Engineer: The target is a serine/threonine protein kinase from an unclassified Mycobacterium, possibly just one domain: MVPTFPALADPAATLRDLLPAGYSSDTCQAIDRGAALAAMSCGPNSLAGGPTSAVYQIFADHAALQKAFSAVVNGVDWTATTCPGAKSPDPIPLRISDGTTYGSVACGRARTFQTDRDGAVVWTRDTDNFLGVAWAVYQGQSYPANLYAWLRAQVT

The starting antibody Fv, with heavy (HC) and light (LC) chains each numbered sequentially, is: VH: QVQLVQSGAEVKKPGSSVKVSCKTSGGFFSSDSINWVRQAPGQGPEWMGRVILISGTTNYAQKFQGRITITADKSTSTAYMELSSLTSEDTAIYYCARLQPYGLALFLGYWGQGTLVTVSS VL: QSVLTQPPSASGTPGQRVTISCSGSSSDIEKRNINWYQHLPGTAPKLLMSSTIGPASGVPARFSGSKSGTSASLAISGLRSEDEADYYCASLDYDTNDFVFGGGTKLTVL

Here is the predicted structure of the unmutated complex.
């Protein structure tokens, strides 16, 4: 007998349960999923240093997740920056408090309307095939320290 | 799901103004906007301008600067586009549209049904 | 300001492959996201795909997009009568942040 692997019964509900803390029920909306199993866009996160906009997605497998991560960091709307504590703008491991690799993270600036200064982070949760893309409208703040700190607080 | 519903068709005389409404539903992110695009008979679509609904910030295409005003009412989730000093060349279908994100990229992916504005004497 | 140029018309018979081009006059197409819309009279435009990111959800597999340094292309294989429509390319102008549309291509299915 060949085992049947469970498909996600409700990918949108699964994604909703994976969202970072700091969103209310009216802040996020399902969007066209494209190649993802589910996708949501969110407005302002309520936590300190949190993004003003984000897109969250889950994928069928690791290969699809890595393709999506690469599409962001190699896209025309992304300008790479060095995450706090990193040596280069290259993506780095995103680790939880016990040292386990949670996924990958990259820091950058997002091109938006009439500016390329919006701070942005993109990261993965590898076990959940989850991709987060989040950005904050530039307000004179040093980038990307506040947004990256917000992300680090969600991982532990 | 994102939806956009526009006001009904209008017939206007040259020299007058028109104000088209666009009511939208669904959550917003900080850079989301209501964009206005028109298409005159026999011509391609033409972007006119936008308002960012959360902040009220506007941008206008240079062709329409001085004639166009785009506003937003956050309490009703409704944007308005007003075009003044109308001529017969302003006869077109006027669309409102919202951004559809995909990763970091943003596209005009959600569209209203269109509002026909006819300018005739 | 950017200009996107399309042929005004294209045609094919059912089952054929048709390609619609989009070229920029003032900037490198390779450095831009080029979007494709299908527009049927009396309806709102429908986003089909980005040349960089791929198809929107629910777009039939017979639609495909590609991009090279001077142009972008929308291809429709297995042409069907329901594909008869106007097709527009569009992009964000990175200098002004205006959205720019091509003049459109009327596709006729013979």
């Amino acid at each position: 007998m060949v085992p049947t692997f469970p498909a996600l019964a409700d990918p949108a509900a699964t994604l909703r349960d994976l969202l970072p803390a700091g969103y209310s029920s009216d802040t996020c909306q399902a969007i066209d999923r494209g190649a993802a199993l589910a996708a949501m866009s969110c407005g302002p996160n309520s936590l300190a240093g949190g993004p003003t906009s984000a897109v969250y997605q889950i994928f069928a497998d690791h290969a699809a997740l890595q393709k999506a991560f690469s599409a962001v960091v190699n896209g025309v709307d992304w300008t790479a920056t060095t995450c706090p504590g990193a040596k280069s703008p290259d993506p780095i491991p995103l680790r939880i408090s016990d040292g386990t690799t949670y996924g990958s993270v990259a820091c950058g600036r997002a091109r938006t309307f009439q500016t390329d200064r919006d701070g942005a982070v993109v990261w993965t949760r590898d076990t959940d095939n989850f991709l987060g893309v989040a950005w904050a409208v530039y307000q004179g703040q040093s980038y990307p320290a506040n947004l990256y700190a917000w992300l680090r607080a969600q991982v532990t | 799901q994102v939806q956009l519903v526009q006001s009904g068709a209008e017939v206007k005389k040259p020299g007058s103004s028109v104000k088209v409404s666009c009511k939208t539903s669904g959550g917003f992110f900080s850079s989301d906007s209501i964009n206005w695009v028109r298409q005159a008979p026999g011509q391609g679509p033409e972007w006119m301008g936008r308002v960012i609904l959360i902040s009220g910030t506007t941008n206008y295409a240079q062709k329409f600067q001085g004639r166009i005003t785009i506003t937003a009412d956050k309490s009703t989730s409704t944007a308005y586009m007003e075009l003044s000093s109308l001529t017969s060349e302003d006869t077109a279908i006027y669309y409102c549209a919202r951004l559809q994100p995909y990763g970091l990229a943003l596209f005009l992916g959600y569209w209203g049904q269109g509002t026909l504005v006819t300018v005739s004497s | 300001q950017s200009v996107l140029t399309q042929p005004p018309s294209a045609s094919g018979t059912p089952g054929q492959r048709v390609t619609i081009s989009c070229s920029g006059s003032s900037s490198d197409i390779e450095k831009r996201n080029i979007n494709w819309y299908q527009h049927l009279p009396g309806t709102a435009p429908k986003l089909l795909m980005s040349s960089t990111i791929g198809p929107a959800s629910g777009v039939p597999a017979r639609f495909s997009g590609s991009k090279s340094g001077t142009s972008a292309s929308l291809a429709i294989s297995g042409l069907r009568s329901e594909d008869e429509a106007d097709y527009y390319c569009a992009s964000l102008d990175y200098d002004t942040n205006d959205f720019v549309f091509g003049g459109g291509t009327k596709l006729t299915v013979l």

Analyst: Every structure and outcome here reflects a computed view of the interface, and none is a laboratory measurement.

Engineer: The first trial is LC A56→L, at an alanine that grazes target D32. Is the prediction stronger binding, weaker binding or no change?

Analyst: No change. Leucine does rest against target D32, but a hydrocarbon beside a charged loop residue probably gains little. The starting design remains the reference, our best so far.

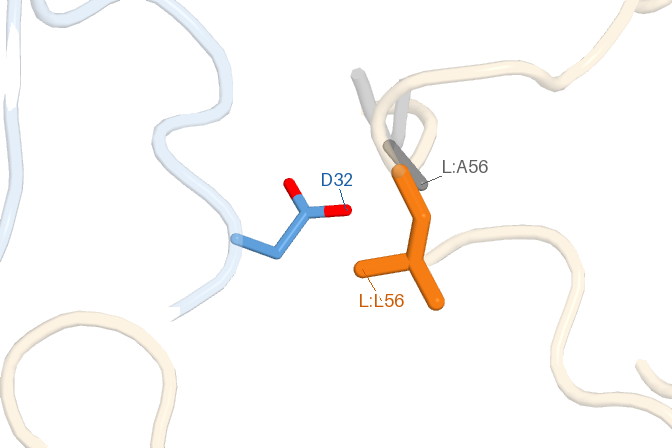
LC A56→L beside target D32, with the old side chain gray, the new one orange and target residues blue. Throughout, dashed lines are the polar contacts of just the one model drawn; the text follows the consensus of the predictions, so the two can differ.

Engineer: HC A105 only brushes target D77. Is HC A105→F predicted to bind more strongly than the reference?

Analyst: No, more weakly, so it is dropped. No reliable pose emerges, which leaves no contacts to explain the loss. A ring may simply be too bulky here.

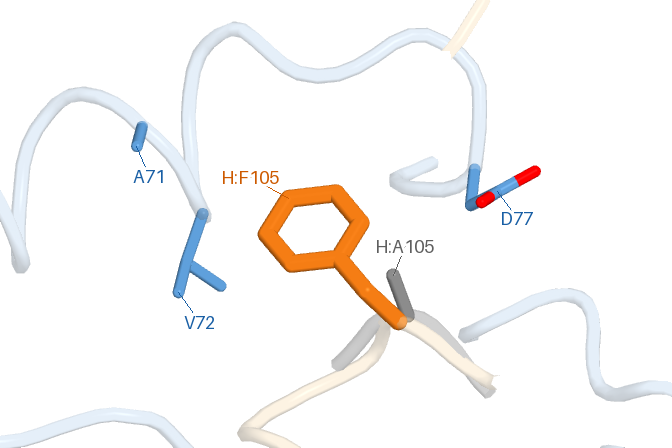
HC A105→F with target A71, V72 and D77.

Engineer: What is HC L104→F expected to do to binding?

Analyst: This CDR-H3 leucine sits against target V72, D77, W78, V133 and W135. The mutation enhances predicted binding and becomes the reference. Phenylalanine keeps those partners and also reaches target A110 and A120, so the larger ring likely fills a mostly hydrophobic pocket more completely.

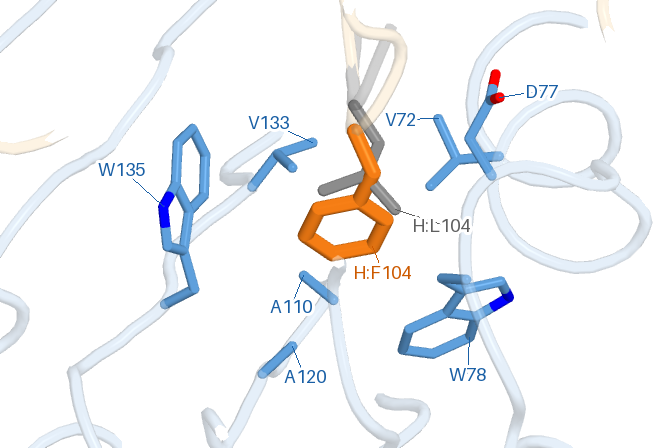
HC L104→F among target V72, D77, W78, A110, A120, V133 and W135.

Engineer: The side chain of HC F28 skims target T27, C42 and G43. Where do the predictions put HC F28→I: stronger, weaker or unchanged?

Analyst: Unchanged, and the reference stays. Isoleucine has only glancing contact with target T27 and Q29, suggesting that neither side chain buries much surface.

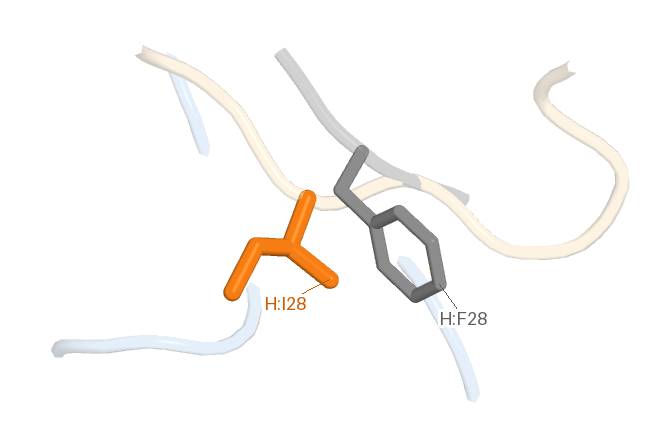
HC F28→I, with no target residue near enough to draw.

Engineer: LC S57 lightly touches target D32 and G34. Does LC S57→Y beat the reference in predicted binding?

Analyst: No, it is equivalent and is not kept. Tyrosine lies against target R33, and its backbone hydrogen-bonds to target D32. Elsewhere, HC A105 meets target D77, while LC N97 contacts target Q114 and hydrogen-bonds to the backbone of target F113. Why these additions bring no benefit is unclear.

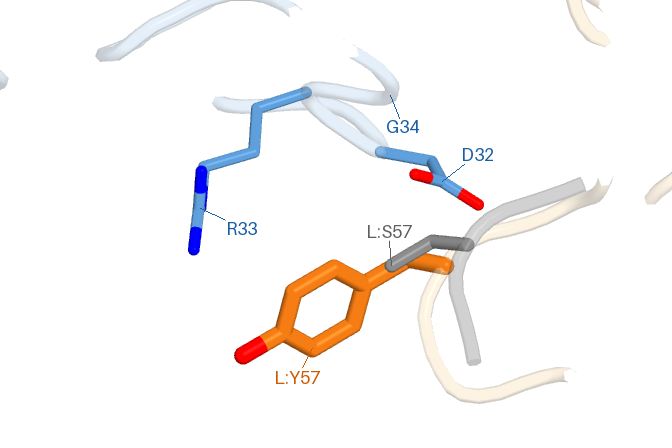
LC S57→Y near target D32, R33 and G34.

Engineer: HC L99 leans on target F113. How does HC L99→I affect modelled binding?

Analyst: It leaves it about the same, so leucine stays. Isoleucine meets the same ring, and moving the branch point apparently matters little to this hydrophobic contact.

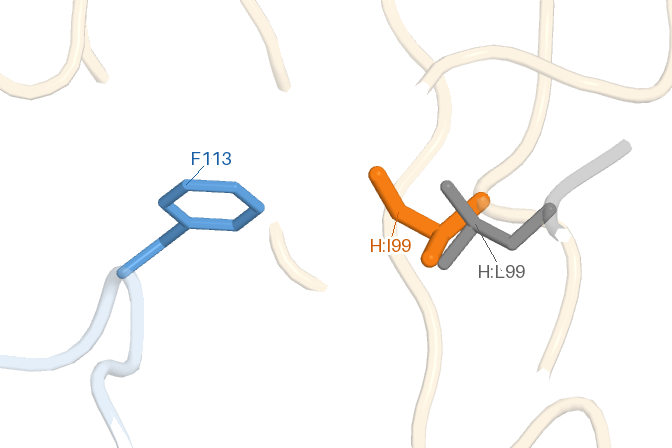
HC L99→I beside target F113.

Engineer: HC F104 occupies the pocket that includes target V72, W78, V133 and W135. Is HC F104→Y computed to be stronger, weaker or no different?

Analyst: Far weaker, so phenylalanine stays. The pose shifts, tyrosine rests only against target A71 and V72, and both HC R50 and LC N97 lose target F113. The added hydroxyl is probably hard to accommodate in a snug, nonpolar pocket, where it would have to shed water.

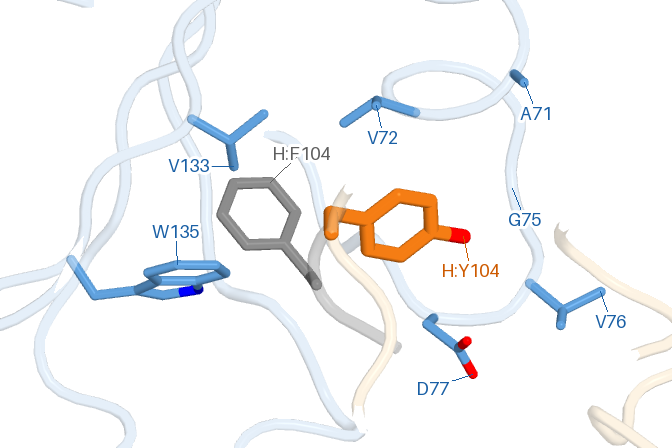
HC F104→Y with target A71, V72, D77, V133 and W135.

Engineer: HC Y102 makes marginal contact with target R33, A35 and Q57. Is HC Y102→D a stronger predicted binder than the reference?

Analyst: No, about equal, and it is set aside. Aspartate finds no consistent partner, which suggests that the tyrosine contributes little in this pose.

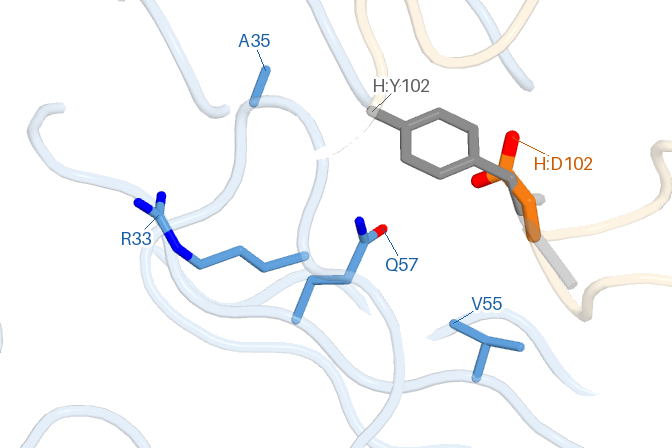
HC Y102→D with target R33, A35, V55 and Q57.

Engineer: HC Y110 just reaches target I31 and D32. What does HC Y110→L do to expected affinity?

Analyst: Essentially nothing, so the reference holds. Leucine has no lasting contact with the target. HC F29 gains contact with target T27, C28 and Q29, while HC S30 loses its hydrogen bond to target S53. These changes may cancel, or may all be minor.

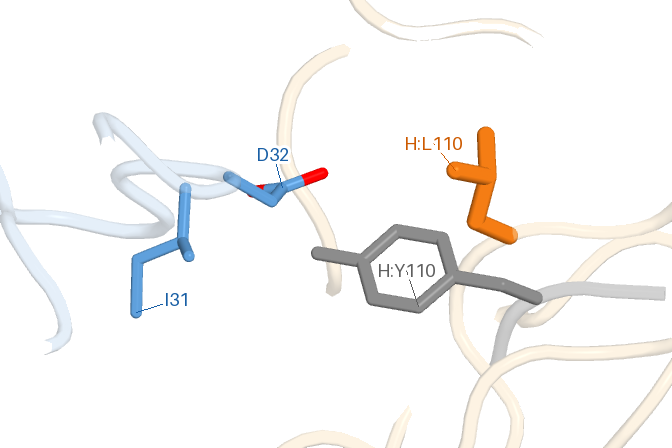
HC Y110→L near target I31 and D32.

Engineer: Back at HC F28, with its faint contacts to target T27, C42 and G43, how would you class HC F28→Y: stronger, weaker or unchanged?

Analyst: Predicted binding is unchanged, and phenylalanine is retained. Tyrosine merely brushes target T27, Q29 and G43. Together with the isoleucine result, this points to a tolerant position at the rim.

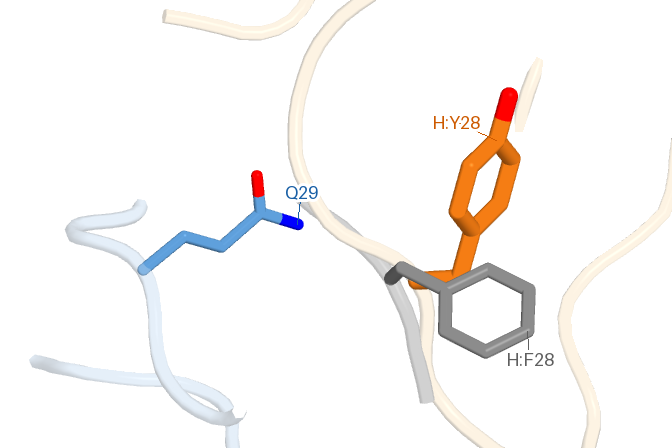
HC F28→Y near target Q29.

Engineer: HC Y110→T replaces the tyrosine that grazes target I31 and D32. Is it modelled as stronger than the reference?

Analyst: No, equivalent, so it is not carried forward. Threonine makes no stable contact, and the bond from HC S30 to target S53 disappears again. Neither that bond nor the ring seems essential.

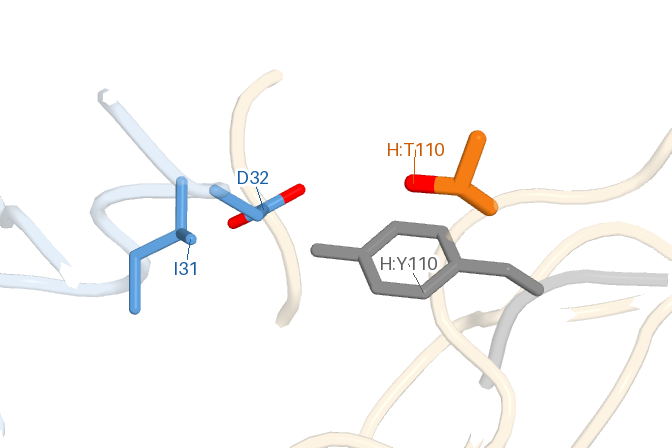
HC Y110→T near target I31 and D32.

Engineer: What effect does HC L99→M have, given that the leucine sits against target F113?

Analyst: It leaves computed binding where it is, and the reference stands. Methionine also contacts target F113. All three nonpolar side chains of about this size appear to serve equally well.

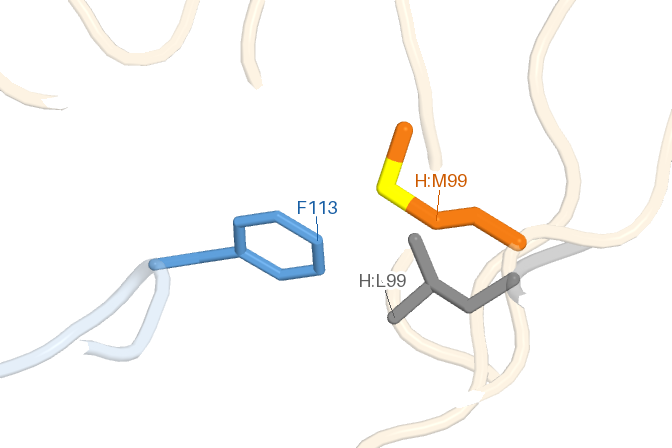
HC L99→M beside target F113.

Engineer: HC F104→V changes the residue in the pocket around target V72, W78 and W135. Is the prediction stronger, weaker or the same?

Analyst: Weaker, so it is rejected. Valine retains only target D77 and W78, and HC S30 loses its bond to target S53. Valine is probably too short to reach the rest of the pocket. Leucine reaches further and phenylalanine further still, while tyrosine suggests that the bulk must stay nonpolar.

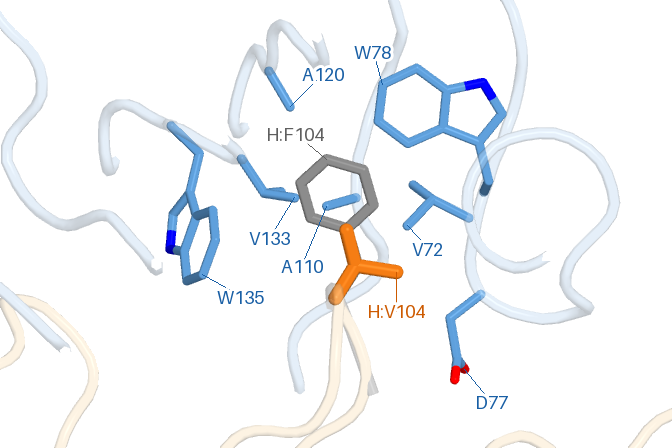
HC F104→V among target V72, D77, W78, A110, A120, V133 and W135.

Engineer: HC P101 lies against target I31 and V55. Is HC P101→E expected to bind more tightly than the reference?

Analyst: Yes, and it joins HC L104→F in the new reference. The glutamate itself hardly touches the target, only skimming W135. But the pose shifts, and HC Y102 takes over target I31 and V55 and hydrogen-bonds to the backbone of target D32. The bond from HC S30 to target S53 is lost.

Proline restricts the backbone, so replacing it may let CDR-H3 settle differently. With only glutamate tried, it is unclear whether the charge matters.

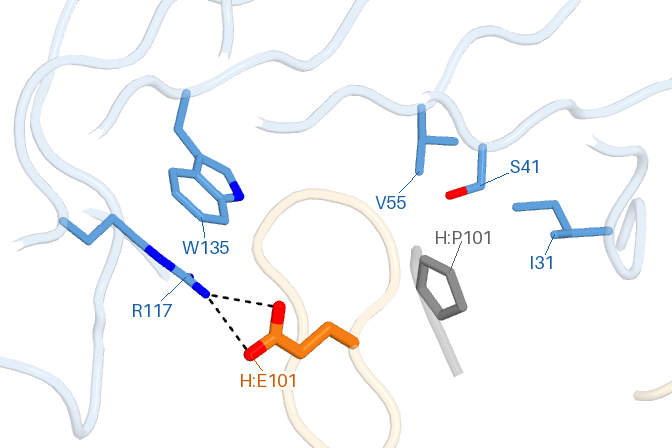
HC P101→E with target I31, S41, V55, R117 and W135.

Engineer: HC I34, in CDR-H1, has no persistent contact with the target. What does HC I34→A do?

Analyst: It greatly impairs predicted binding and is discarded. Alanine has no steady partner either. LC I53 loses its backbone hydrogen bond with target A35, while HC Y102 gains one to the backbone of target R33. The effect looks indirect: isoleucine may fill space within the antibody that supports the binding loops.

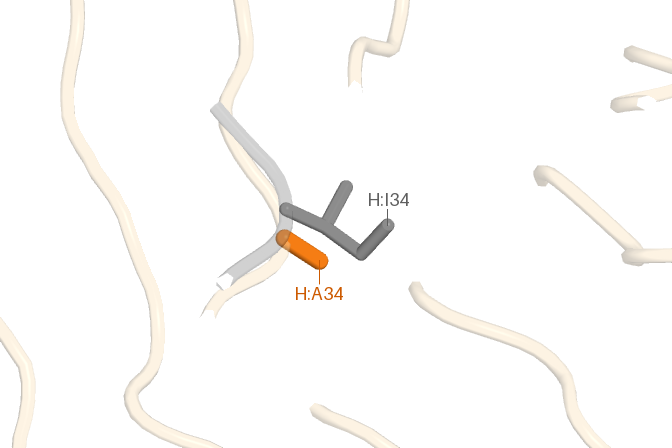
HC I34→A, with the old binder overlaid on the new pose and no target residue close enough to draw.

Engineer: HC F107, in CDR-H3, also lacks a regular target partner. Does HC F107→A come out stronger, weaker or unchanged?

Analyst: Far weaker in the prediction, so the ring stays. Alanine likewise makes no stable contact, but HC Y102 loses target I31, V55 and its hydrogen bond to Q57. New contacts from HC Q100 and Y102 to target D32, and from HC S31 to target Q114, do not compensate. Phenylalanine may brace the loop that positions HC Y102.

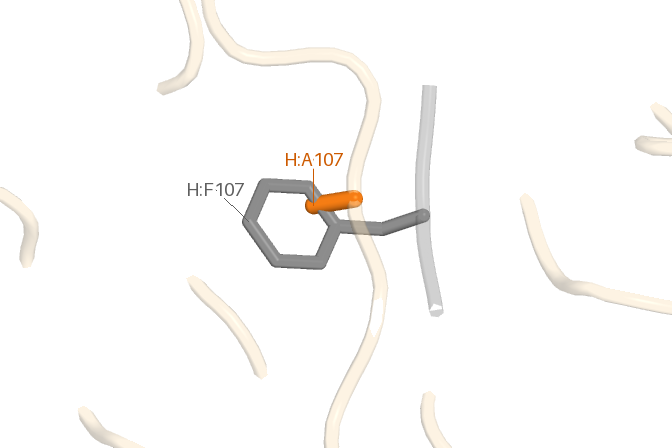
HC F107→A, with no target residue within drawing range.

Engineer: LC Y94 rests on target V76, D77 and R111, hydrogen-bonding to D77 and, through its backbone, to R111. Is LC Y94→R predicted to outbind the reference?

Analyst: No, it is far weaker, and tyrosine stays. Arginine keeps those neighbours, forms a salt bridge with target D77 and adds a hydrogen bond to the backbone of target R111. However, it also brings positive charge close to that arginine, and HC F104 loses contact with target D77. Repulsion and loss of the aromatic ring plausibly outweigh the salt bridge.

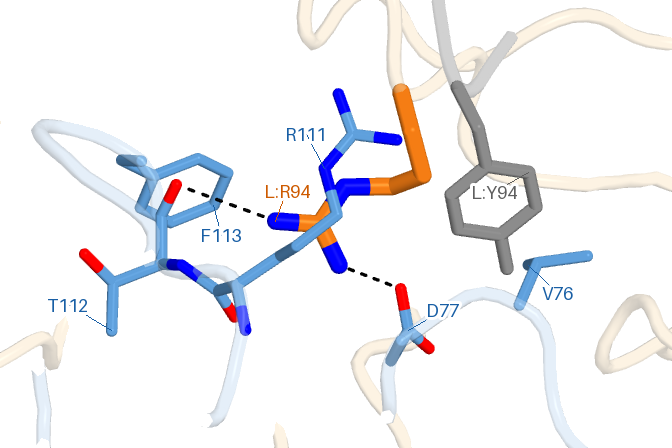
LC Y94→R with target V76, D77, R111, T112 and F113.

Engineer: Which design is best overall?

Analyst: HC L104→F + HC P101→E. It is predicted to bind far better than the starting design, with moderate confidence in the modelled interface. Its sequence is: VH: QVQLVQSGAEVKKPGSSVKVSCKTSGGFFSSDSINWVRQAPGQGPEWMGRVILISGTTNYAQKFQGRITITADKSTSTAYMELSSLTSEDTAIYYCARLQEYGFALFLGYWGQGTLVTVSS VL: QSVLTQPPSASGTPGQRVTISCSGSSSDIEKRNINWYQHLPGTAPKLLMSSTIGPASGVPARFSGSKSGTSASLAISGLRSEDEADYYCASLDYDTNDFVFGGGTKLTVL

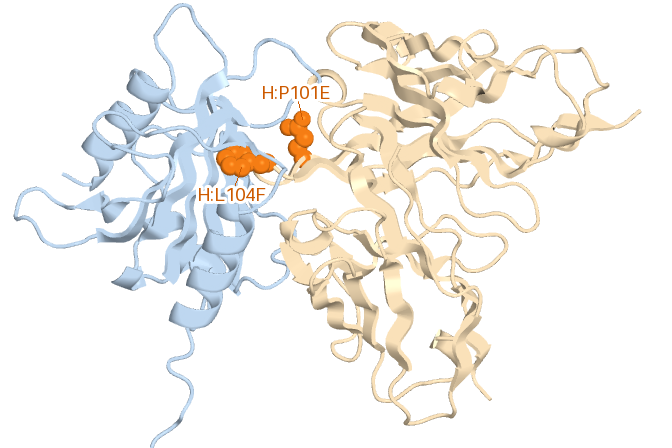
The final complex, with the target pale blue, the binder pale orange and the side chains of HC E101 and F104 as orange spheres.

Engineer: What does this target want from a binder?

Analyst: The predictions favor a large, nonpolar side chain at HC 104, with phenylalanine the best tried, in the pocket lined by target V72, W78, A110, A120, V133 and W135. They prefer glutamate to proline at HC 101, apparently because HC Y102 can then cover target I31 and V55. That tyrosine's tolerance of aspartate is shown only for the earlier pose. They also favor tyrosine over arginine at LC 94, beside target D77 and R111, and accept leucine, isoleucine or methionine at HC 99 against target F113.

The mutations tried at HC 28, HC 110, LC 56 and LC 57 make little predicted difference. The choices to avoid are tyrosine or valine at HC 104, phenylalanine at HC 105, positive charge next to target R111, and alanine at HC I34 or F107, whose bulky hydrophobic side chains seem to support the interface from behind.